# Designing a nanobody against the YdaS antitoxin

The target is YdaS, the antitoxin of the YdaST toxin-antitoxin system of Gammaproteobacteria. The site is a largely helical surface where alanine, leucine and phenylalanine lie beside polar loop residues.

Target sequence: MNIYQQLVKHFNSQLATAAALNVDQSTVSGWVRGKHGMSAITAIKAERLTGGAFKATQLCSELSELASAEMNFTQKQAK

Starting nanobody: QVQLQESGGGLVQAGGSLRLSCAASGNISRIYLMGWYRQAPGKEREFVAGINRGGNTYYADSVKGRFTISRDNAKNTVYLQMNSLKPEDTAVYYCAVLLQLSSSSGDFGYYWGQGTQVTVSS

Predicted complex (target, then binder):
């Protein structure tokens, strides 16, 4: 079960997830089916509304990639 | 603590109407979503209707045009007007509220009512 299916289970439906995040249900369906990714802003909102049960870096690959790139750069600079 | 008080359920003939209410009280800083789920015997709980902080409303396809969700922000109360009721609407209806507590940590929580039975006779 992918991370978006887990998020939907947290809210017990795609429609409830859409309501909580103030998006259309079709947007949530697109996340679950892999048609498109979750935006960074929406991912941060989801993290806050779930009390940290879902991290923005788990929900948005762009944030995960950016965090990884910053960590690698910081480690190289410390040398 | 957060408490949810539900009311308005009961027995009604098909074609009839009921109005459900749910009032949230306690150490609440902000409400993000108020809504209703229902669960019929032998079925999974399903989302029925919700209204979010921006005032946007969401309805399951099975209830569109028959049910209307509204709220009173001053009372932290959500209402579900259920018209043209069908036997298929028979279920326990649960109020659900997504909110932020007024505690210093500002924790978020998803709170559920005890449920109220709605029975629609044919």
């Amino acid at each position: 079960m992918n991370i978006y299916q887990q998020l939907v289970k947290h809210f017990n439906s795609q429609l409830a997830t859409a309501a909580a995040l103030n998006v259309d249900q079709s947007t949530v369906s697109g996340w679950v089916r892999g048609k498109h990714g979750m935006s960074a802003i929406t991912a941060i909102k989801a993290e806050r509304l779930t009390g940290g049960a879902f991290k923005a870096t788990q929900l948005c690959s762009e944030l995960s990639e950016l965090a990884s790139a910053e960590m690698n750069f910081t480690q190289k600079q410390a040398k | 603590q957060v408490q949810l008080q539900e009311s308005g359920g009961g027995l009604v003939q098909a074609g009839g109407s009921l109005r459900l209410s749910c009032a949230a009280s306690g150490n609440i800083s902000r409400i993000y979503l108020m809504g209703w789920y229902r669960q019929a015997p032998g079925k999974e709980r399903e989302f029925v209707a919700g209204i979010n902080r921006g005032g946007n409303t969401y309805y399951a396809d099975s209830v569109k045009g028959r049910f209307t969700i509204s709220r009173d922000n001053a009372k932290n109360t959500v209402y579900l007007q259920m018209n043209s009721l069908k036997p298929e609407d028979t279920a326990v209806y649960y109020c659900a509220v997504l909110l932020q507590l007024s505690s210093s940590s500002g924790d978020f929580g998803y709170y559920w009512g005890q449920g109220t039975q709605v029975t629609v006779s044919s």

Every structure and outcome here is a prediction, and none comes from a binding experiment. Numbering runs sequentially along each chain, without an antibody scheme, and residues are the nanobody's unless assigned to the target.

At the start, all three binding loops (CDRs) take part, while framework Tyr37 meets target Phe11 and Asn12, and framework Phe47 covers target Leu15 and Ala16. Each candidate is made from, and compared with, the parent sequence, meaning the best design so far.

## Contacts from the three loops

Q: Tyr58 in CDR2 lies against target Leu15, Ala18 and Ala19, and hydrogen-bonds to the backbone of target Ala18 and Val23. What happens with isoleucine in place of Tyr58?

A: Predicted binding is greatly reduced, and no reliable complex emerges. Isoleucine is hydrophobic but has neither a flat ring nor a hydroxyl, and this patch probably uses both.

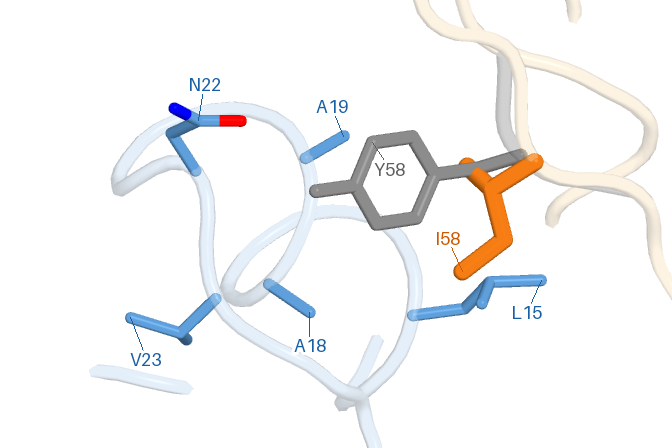
Isoleucine (orange) in place of Tyr58 (gray), overlaid on the parent's pose, with target Leu15, Ala18, Ala19 and Val23 (blue). Throughout, dashed lines are the polar contacts of just the one model drawn; the description keeps to bonds found in a majority of the models.

Q: Phe108 in CDR3 rests on target Arg48 and Leu49. How does leucine in place of Phe108 fare?

A: The candidate is a poorer predicted binder. Leucine reaches the same residues, so the contacts alone do not explain the loss.

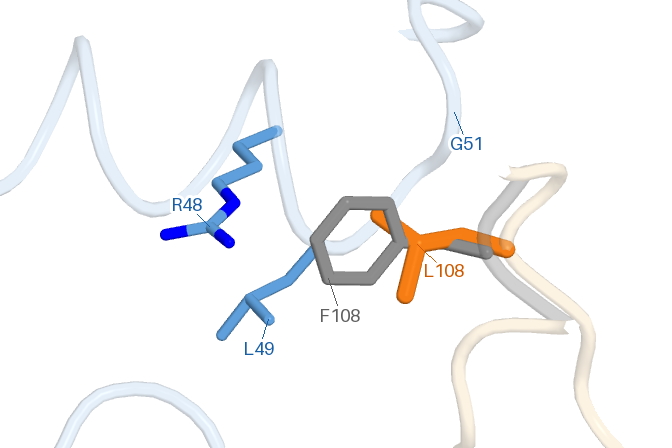
Leucine in place of Phe108, with target Arg48, Leu49 and Gly51.

Q: Asn52 in CDR2 hydrogen-bonds to target Asn22 and the backbone of target Ala19, while Leu98 in CDR3 touches target Leu49. What about histidine in place of Asn52 and serine in place of Leu98?

A: The pair is computed to be strongly unfavorable, leaving the nanobody's placement uncertain. Histidine may misalign the hydrogen bonds, and serine offers little nonpolar surface. Either could be responsible.

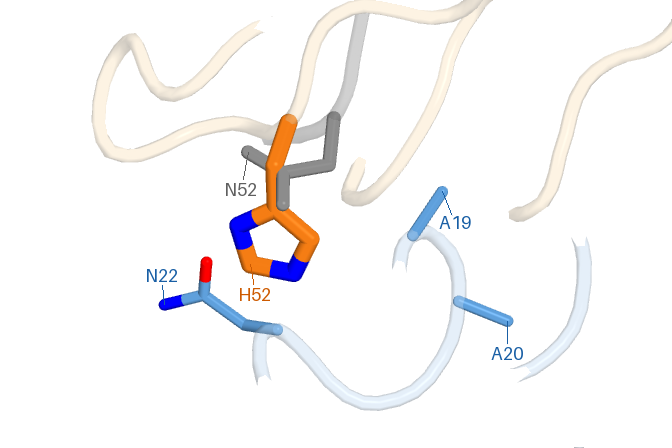
Histidine in place of Asn52, with target Ala19, Ala20 and Asn22.

Q: Tyr32 in CDR1 and Leu98 both lean on target Leu49. What follows from histidine in place of Tyr32 and phenylalanine in place of Leu98?

A: This is a far poorer predicted binder, with no dependable docking. Shrinking one side chain while enlarging the other may upset the fit around target Leu49, though their effects cannot be separated.

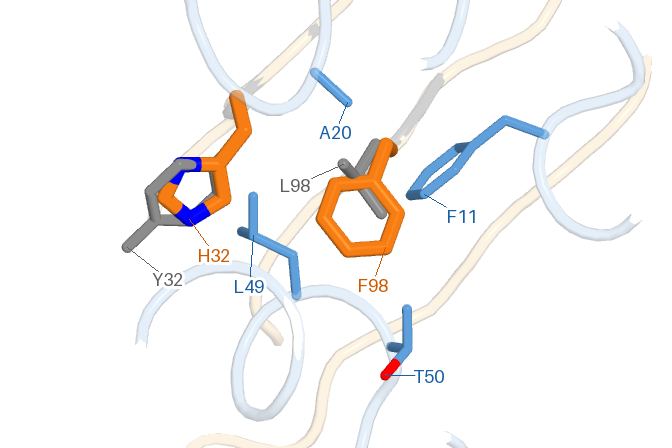
Histidine in place of Tyr32 and phenylalanine in place of Leu98, overlaid on the parent's pose, with target Phe11, Ala20 and Leu49.

Q: Leu33 in CDR1 covers target Ala19 and Ala20, and Phe108 meets target Arg48 and Leu49. How do phenylalanine in place of Leu33 and tyrosine in place of Phe108 perform?

A: Together they are predicted to be very harmful, and the interface is unresolved. A ring at position 33 may crowd the target helix, although the added hydroxyl at 108 could also matter.

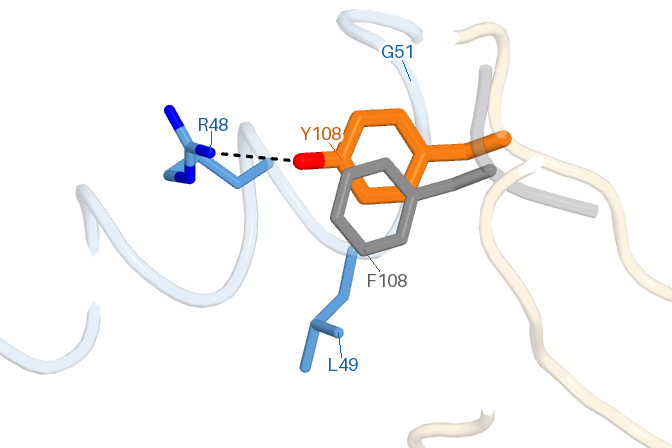
Tyrosine in place of Phe108, with target Arg48, Leu49 and Gly51.

## Around target Phe11, Ala19 and Asn22

Q: Tyr58 joins ring packing with backbone hydrogen bonds around target Ala18, and Tyr110 in CDR3 sits against target Phe11. What comes of glutamate in place of Tyr58 and phenylalanine in place of Tyr110?

A: Predicted binding is sharply reduced, without a convincing bound structure. Glutamate's charge seems ill suited to a leucine and alanine patch, but the hydroxyl lost at 110 cannot be ruled out.

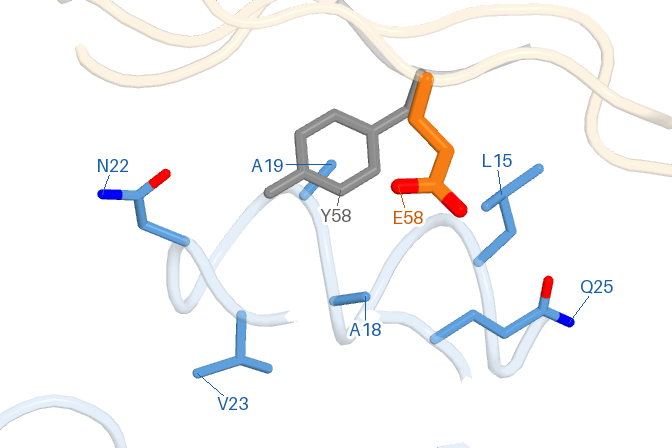
Glutamate in place of Tyr58, overlaid on the parent's pose, with target Leu15, Ala18, Ala19 and Val23.

Q: Leu33 touches target Ala19 and Ala20, and Tyr110 touches target Phe11. What about phenylalanine in place of Leu33 with aspartate in place of Tyr110?

A: The combination is computed to be highly unfavorable, and its contacts cannot be trusted. Extra bulk against the alanines and a charge beside target Phe11 are both plausible causes.

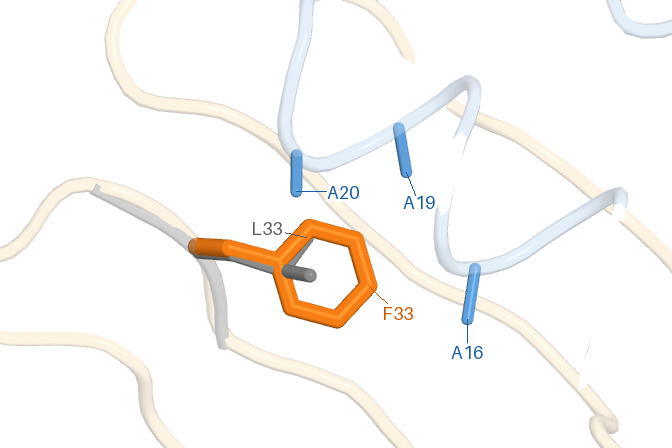
Phenylalanine in place of Leu33, overlaid on the parent's pose, with target Ala16, Ala19 and Ala20.

Q: Asp107 in CDR3 has no lasting contact with the target, whereas Tyr110 meets target Phe11. What happens with serine in place of Asp107 and aspartate in place of Tyr110?

A: The result is a much poorer predicted binder with no settled orientation. Suspicion falls on the ring lost at 110, although Asp107 might help shape the loop.

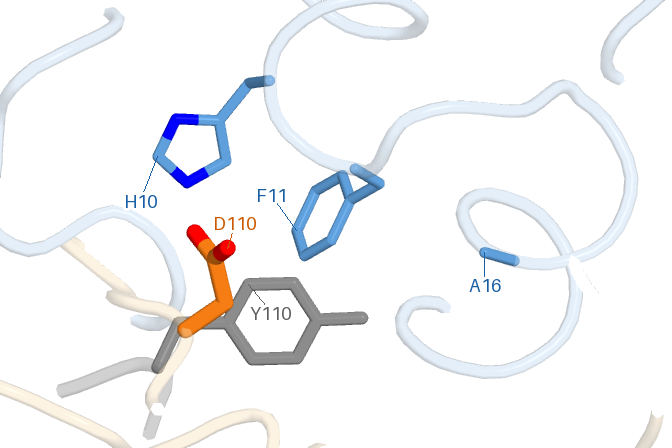
Aspartate in place of Tyr110, overlaid on the parent's pose, with target His10, Phe11 and Ala16.

Q: Asn52 and Asn56 in CDR2 both hydrogen-bond to target Asn22, and Asn52 also to the backbone of target Ala19. How do glycine in place of Asn52 and aspartate in place of Asn56 fare?

A: They are predicted to be severely harmful, yielding no credible complex. Glycine has no side chain, and aspartate's carboxylate cannot donate hydrogen bonds as an amide does, so the polar network probably comes apart.

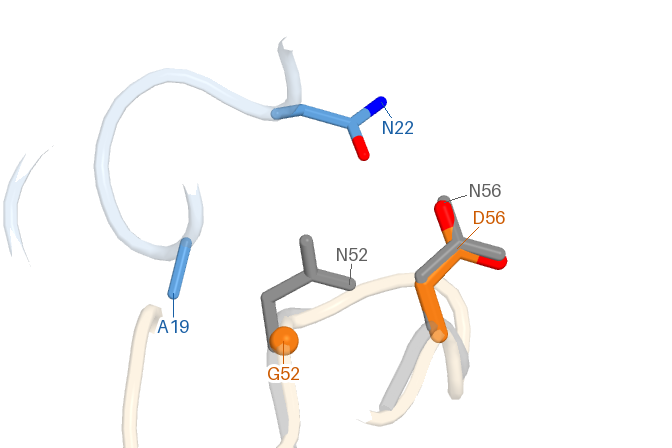
Glycine in place of Asn52 and aspartate in place of Asn56, overlaid on the parent's pose, with target Ala19 and Asn22.

Q: Leu33 lies over target Ala19 and Ala20. What does tyrosine in place of Leu33 do on its own?

A: Predicted binding is greatly reduced, and the docking becomes uncertain. Alanines let a partner come close to the helix, probably leaving too little room for a ring. Both candidates with phenylalanine here fit that reading.

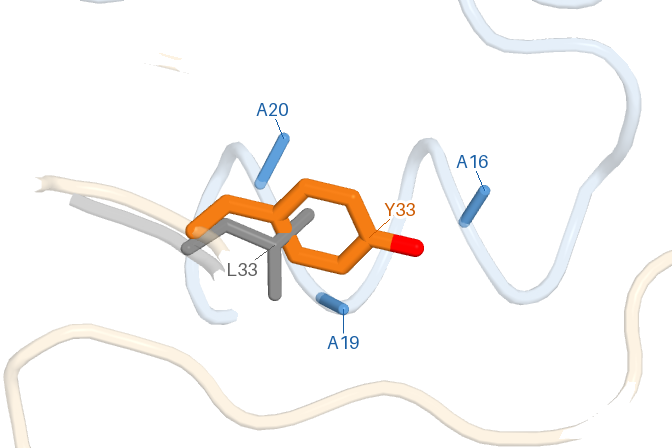
Tyrosine in place of Leu33, with target Ala16, Ala19 and Ala20.

Q: Tyr110 presses against target Phe11. What is the effect of serine in place of Tyr110?

A: The mutation is computed to be strongly unfavorable, with no well-defined interface. In this parent sequence, the ring seems to supply packing on target Phe11 that a small polar side chain cannot replace.

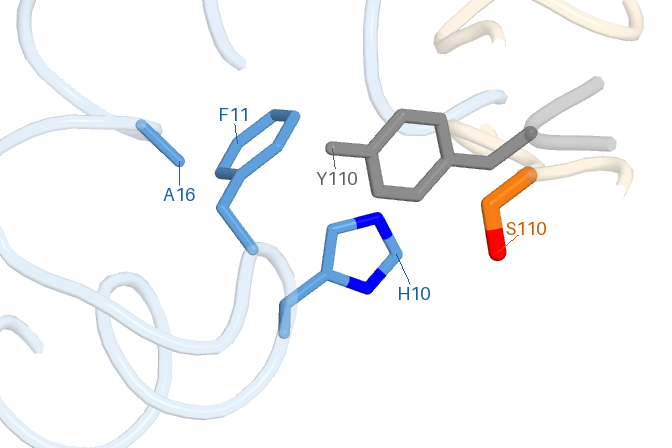
Serine in place of Tyr110, overlaid on the parent's pose, with target His10, Phe11 and Ala16.

Q: Asn52 hydrogen-bonds to target Asn22 and the backbone of target Ala19. How does tyrosine in place of Asn52 perform?

A: It gives a far poorer predicted binder that cannot be placed reliably. The short amide's reach and geometry probably matter, which also fits the candidates with histidine and glycine here.

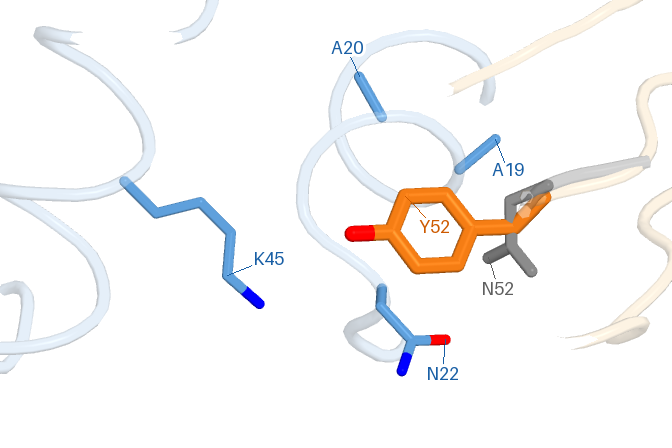
Tyrosine in place of Asn52, overlaid on the parent's pose, with target Ala19, Ala20 and Asn22.

## CDR3 and the rim of the site

Q: Leu98 makes a nonpolar contact with target Leu49. What happens with tyrosine in place of Leu98?

A: Predicted binding is improved, and this candidate becomes the parent sequence. Tyr98 lies against target Phe11 and hydrogen-bonds to target His10 and the backbone of target Leu49. Its longer, polar-tipped side chain probably helps by bridging these parts of the site.

Elsewhere, Leu33 trades target Ala20 for Ala16, Phe108 trades target Arg48 for Gly51, and Tyr37 gains a hydrogen bond to target Ser13.

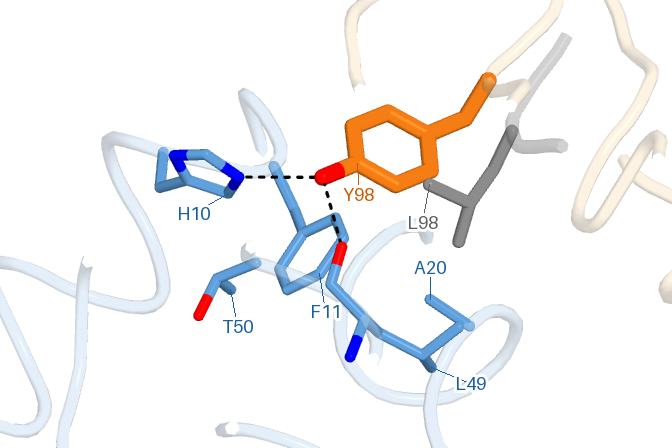
Tyrosine in place of Leu98, with target His10, Phe11 and Leu49.

Q: Gly109 makes no consistent target contact, while Tyr110 now touches target Phe11 and Asn12 and hydrogen-bonds to the former's backbone. What about serine in place of Gly109 and proline in place of Tyr110?

A: The pair is predicted to be helpful, and both mutations join the parent sequence. Ser109 only grazes target His10, and Pro110 target Asn12, but the nanobody shifts position. Tyr32 gains target Phe11 and Ala20, and Leu33 regains target Ala20. Tyr37 loses its hydrogen bond to target Ser13, and Tyr98 loses those to target His10 and Leu49.

Replacing glycine and adding proline both restrict a backbone, so a reshaped loop may seat CDR1 more closely, though neither mutation can be credited alone. With Tyr98 covering target Phe11, the ring at 110 may have become dispensable.

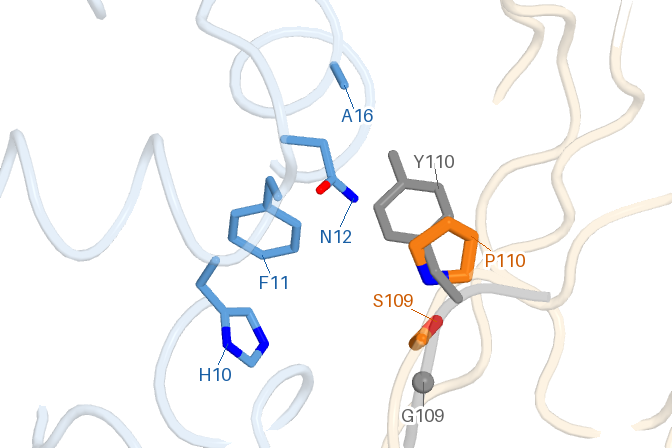
Serine in place of Gly109 and proline in place of Tyr110, with target His10, Phe11 and Asn12.

Q: Leu99 in CDR3 just brushes target Leu49. What does tryptophan in place of Leu99 do?

A: Predicted binding is essentially unchanged, and the parent sequence keeps leucine. Tryptophan makes the same marginal contact, so its extra surface apparently goes unused.

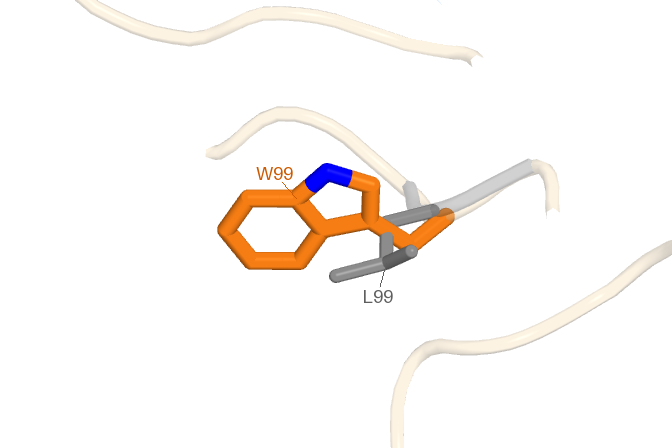
Tryptophan in place of Leu99, with no target residue near enough to draw.

Q: Tyr59 in CDR2 skims target Leu15, and Ser109 skims target His10. How do tryptophan in place of Tyr59 and leucine in place of Ser109 fare?

A: They are computed to be highly unfavorable, and no clear binding mode appears. Such faint contacts do not explain the loss, though either larger side chain might disturb its loop.

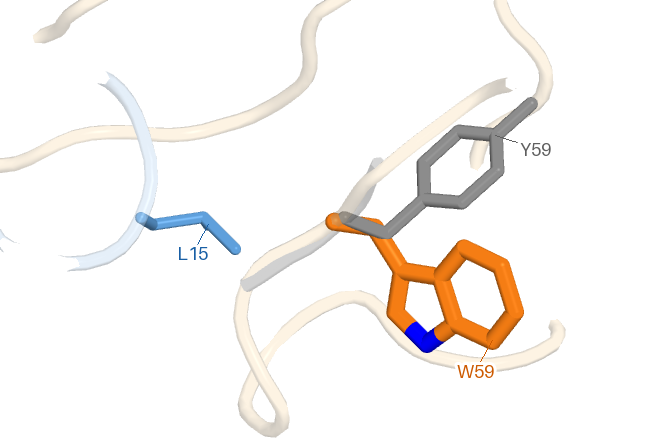
Tryptophan in place of Tyr59, overlaid on the parent's pose, with target Leu15.

Q: Tyr98 now rests on target Phe11 and hydrogen-bonds to its backbone, while Ser103 in CDR3 lightly touches target Thr50 and Gly51. What follows from leucine in place of Tyr98 and glycine in place of Ser103?

A: This is a much poorer predicted binder, without a trustworthy complex. Leucine serves at 98 in the starting design, but the shifted arrangement may depend on tyrosine. Glycine could also loosen the loop.

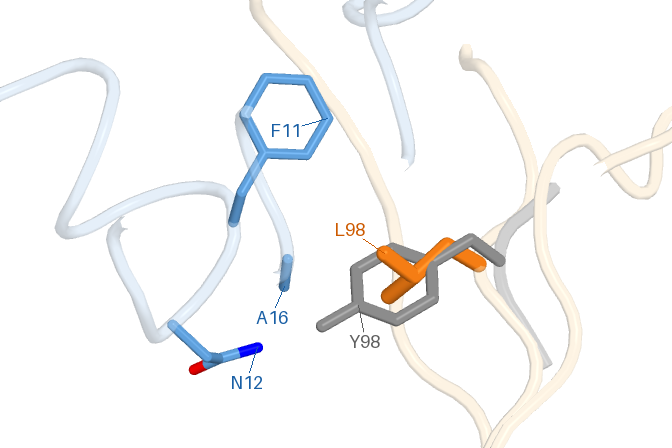
Leucine in place of Tyr98, overlaid on the parent's pose, with target Phe11, Asn12 and Ala16.

## The whole interface

The best design carries tyrosine in place of Leu98, serine in place of Gly109 and proline in place of Tyr110. It is a far better predicted binder than the start, with a confidently modelled interface.

Final sequence: QVQLQESGGGLVQAGGSLRLSCAASGNISRIYLMGWYRQAPGKEREFVAGINRGGNTYYADSVKGRFTISRDNAKNTVYLQMNSLKPEDTAVYYCAVYLQLSSSSGDFSPYWGQGTQVTVSS

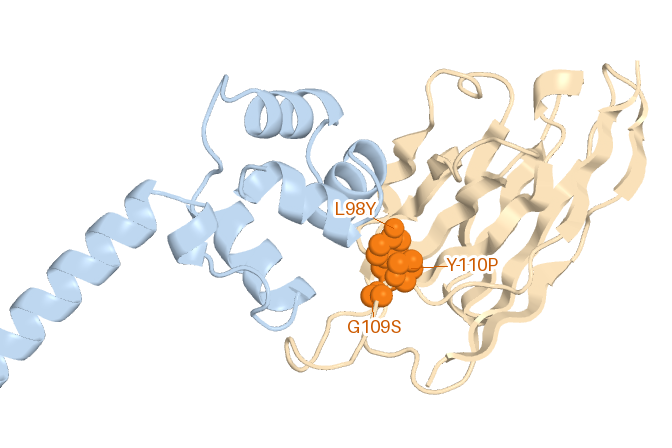
The final complex, with the target pale blue, the nanobody pale orange and the side chains that differ from the start as orange spheres.

In this design, Phe108 is no longer a main contact. Gln100 lies against target Arg48 and Leu49, Leu101 against target Thr50, and Ser104 against target Ala53. Backbone hydrogen bonds link Leu101 to target Leu49 and Ser104 to target Gly51. Side-chain preferences at 100, 101 and 104 are untested, as are those of framework Tyr37 and Phe47, which keep their starting contacts.

The predictions favor tyrosine at 58 for packing and backbone hydrogen bonds, leucine at 33 against the target's alanines, and asparagine at 52, probably also at 56, facing target Asn22. Around target Phe11, they favor tyrosine at 98 alongside Tyr32, with Ser109 and Pro110 taken as a pair. They argue against aromatic rings at 33 and 52, against giving up the tyrosine at 58, and, in the starting arrangement, against leucine at 108 or a small polar residue at 110.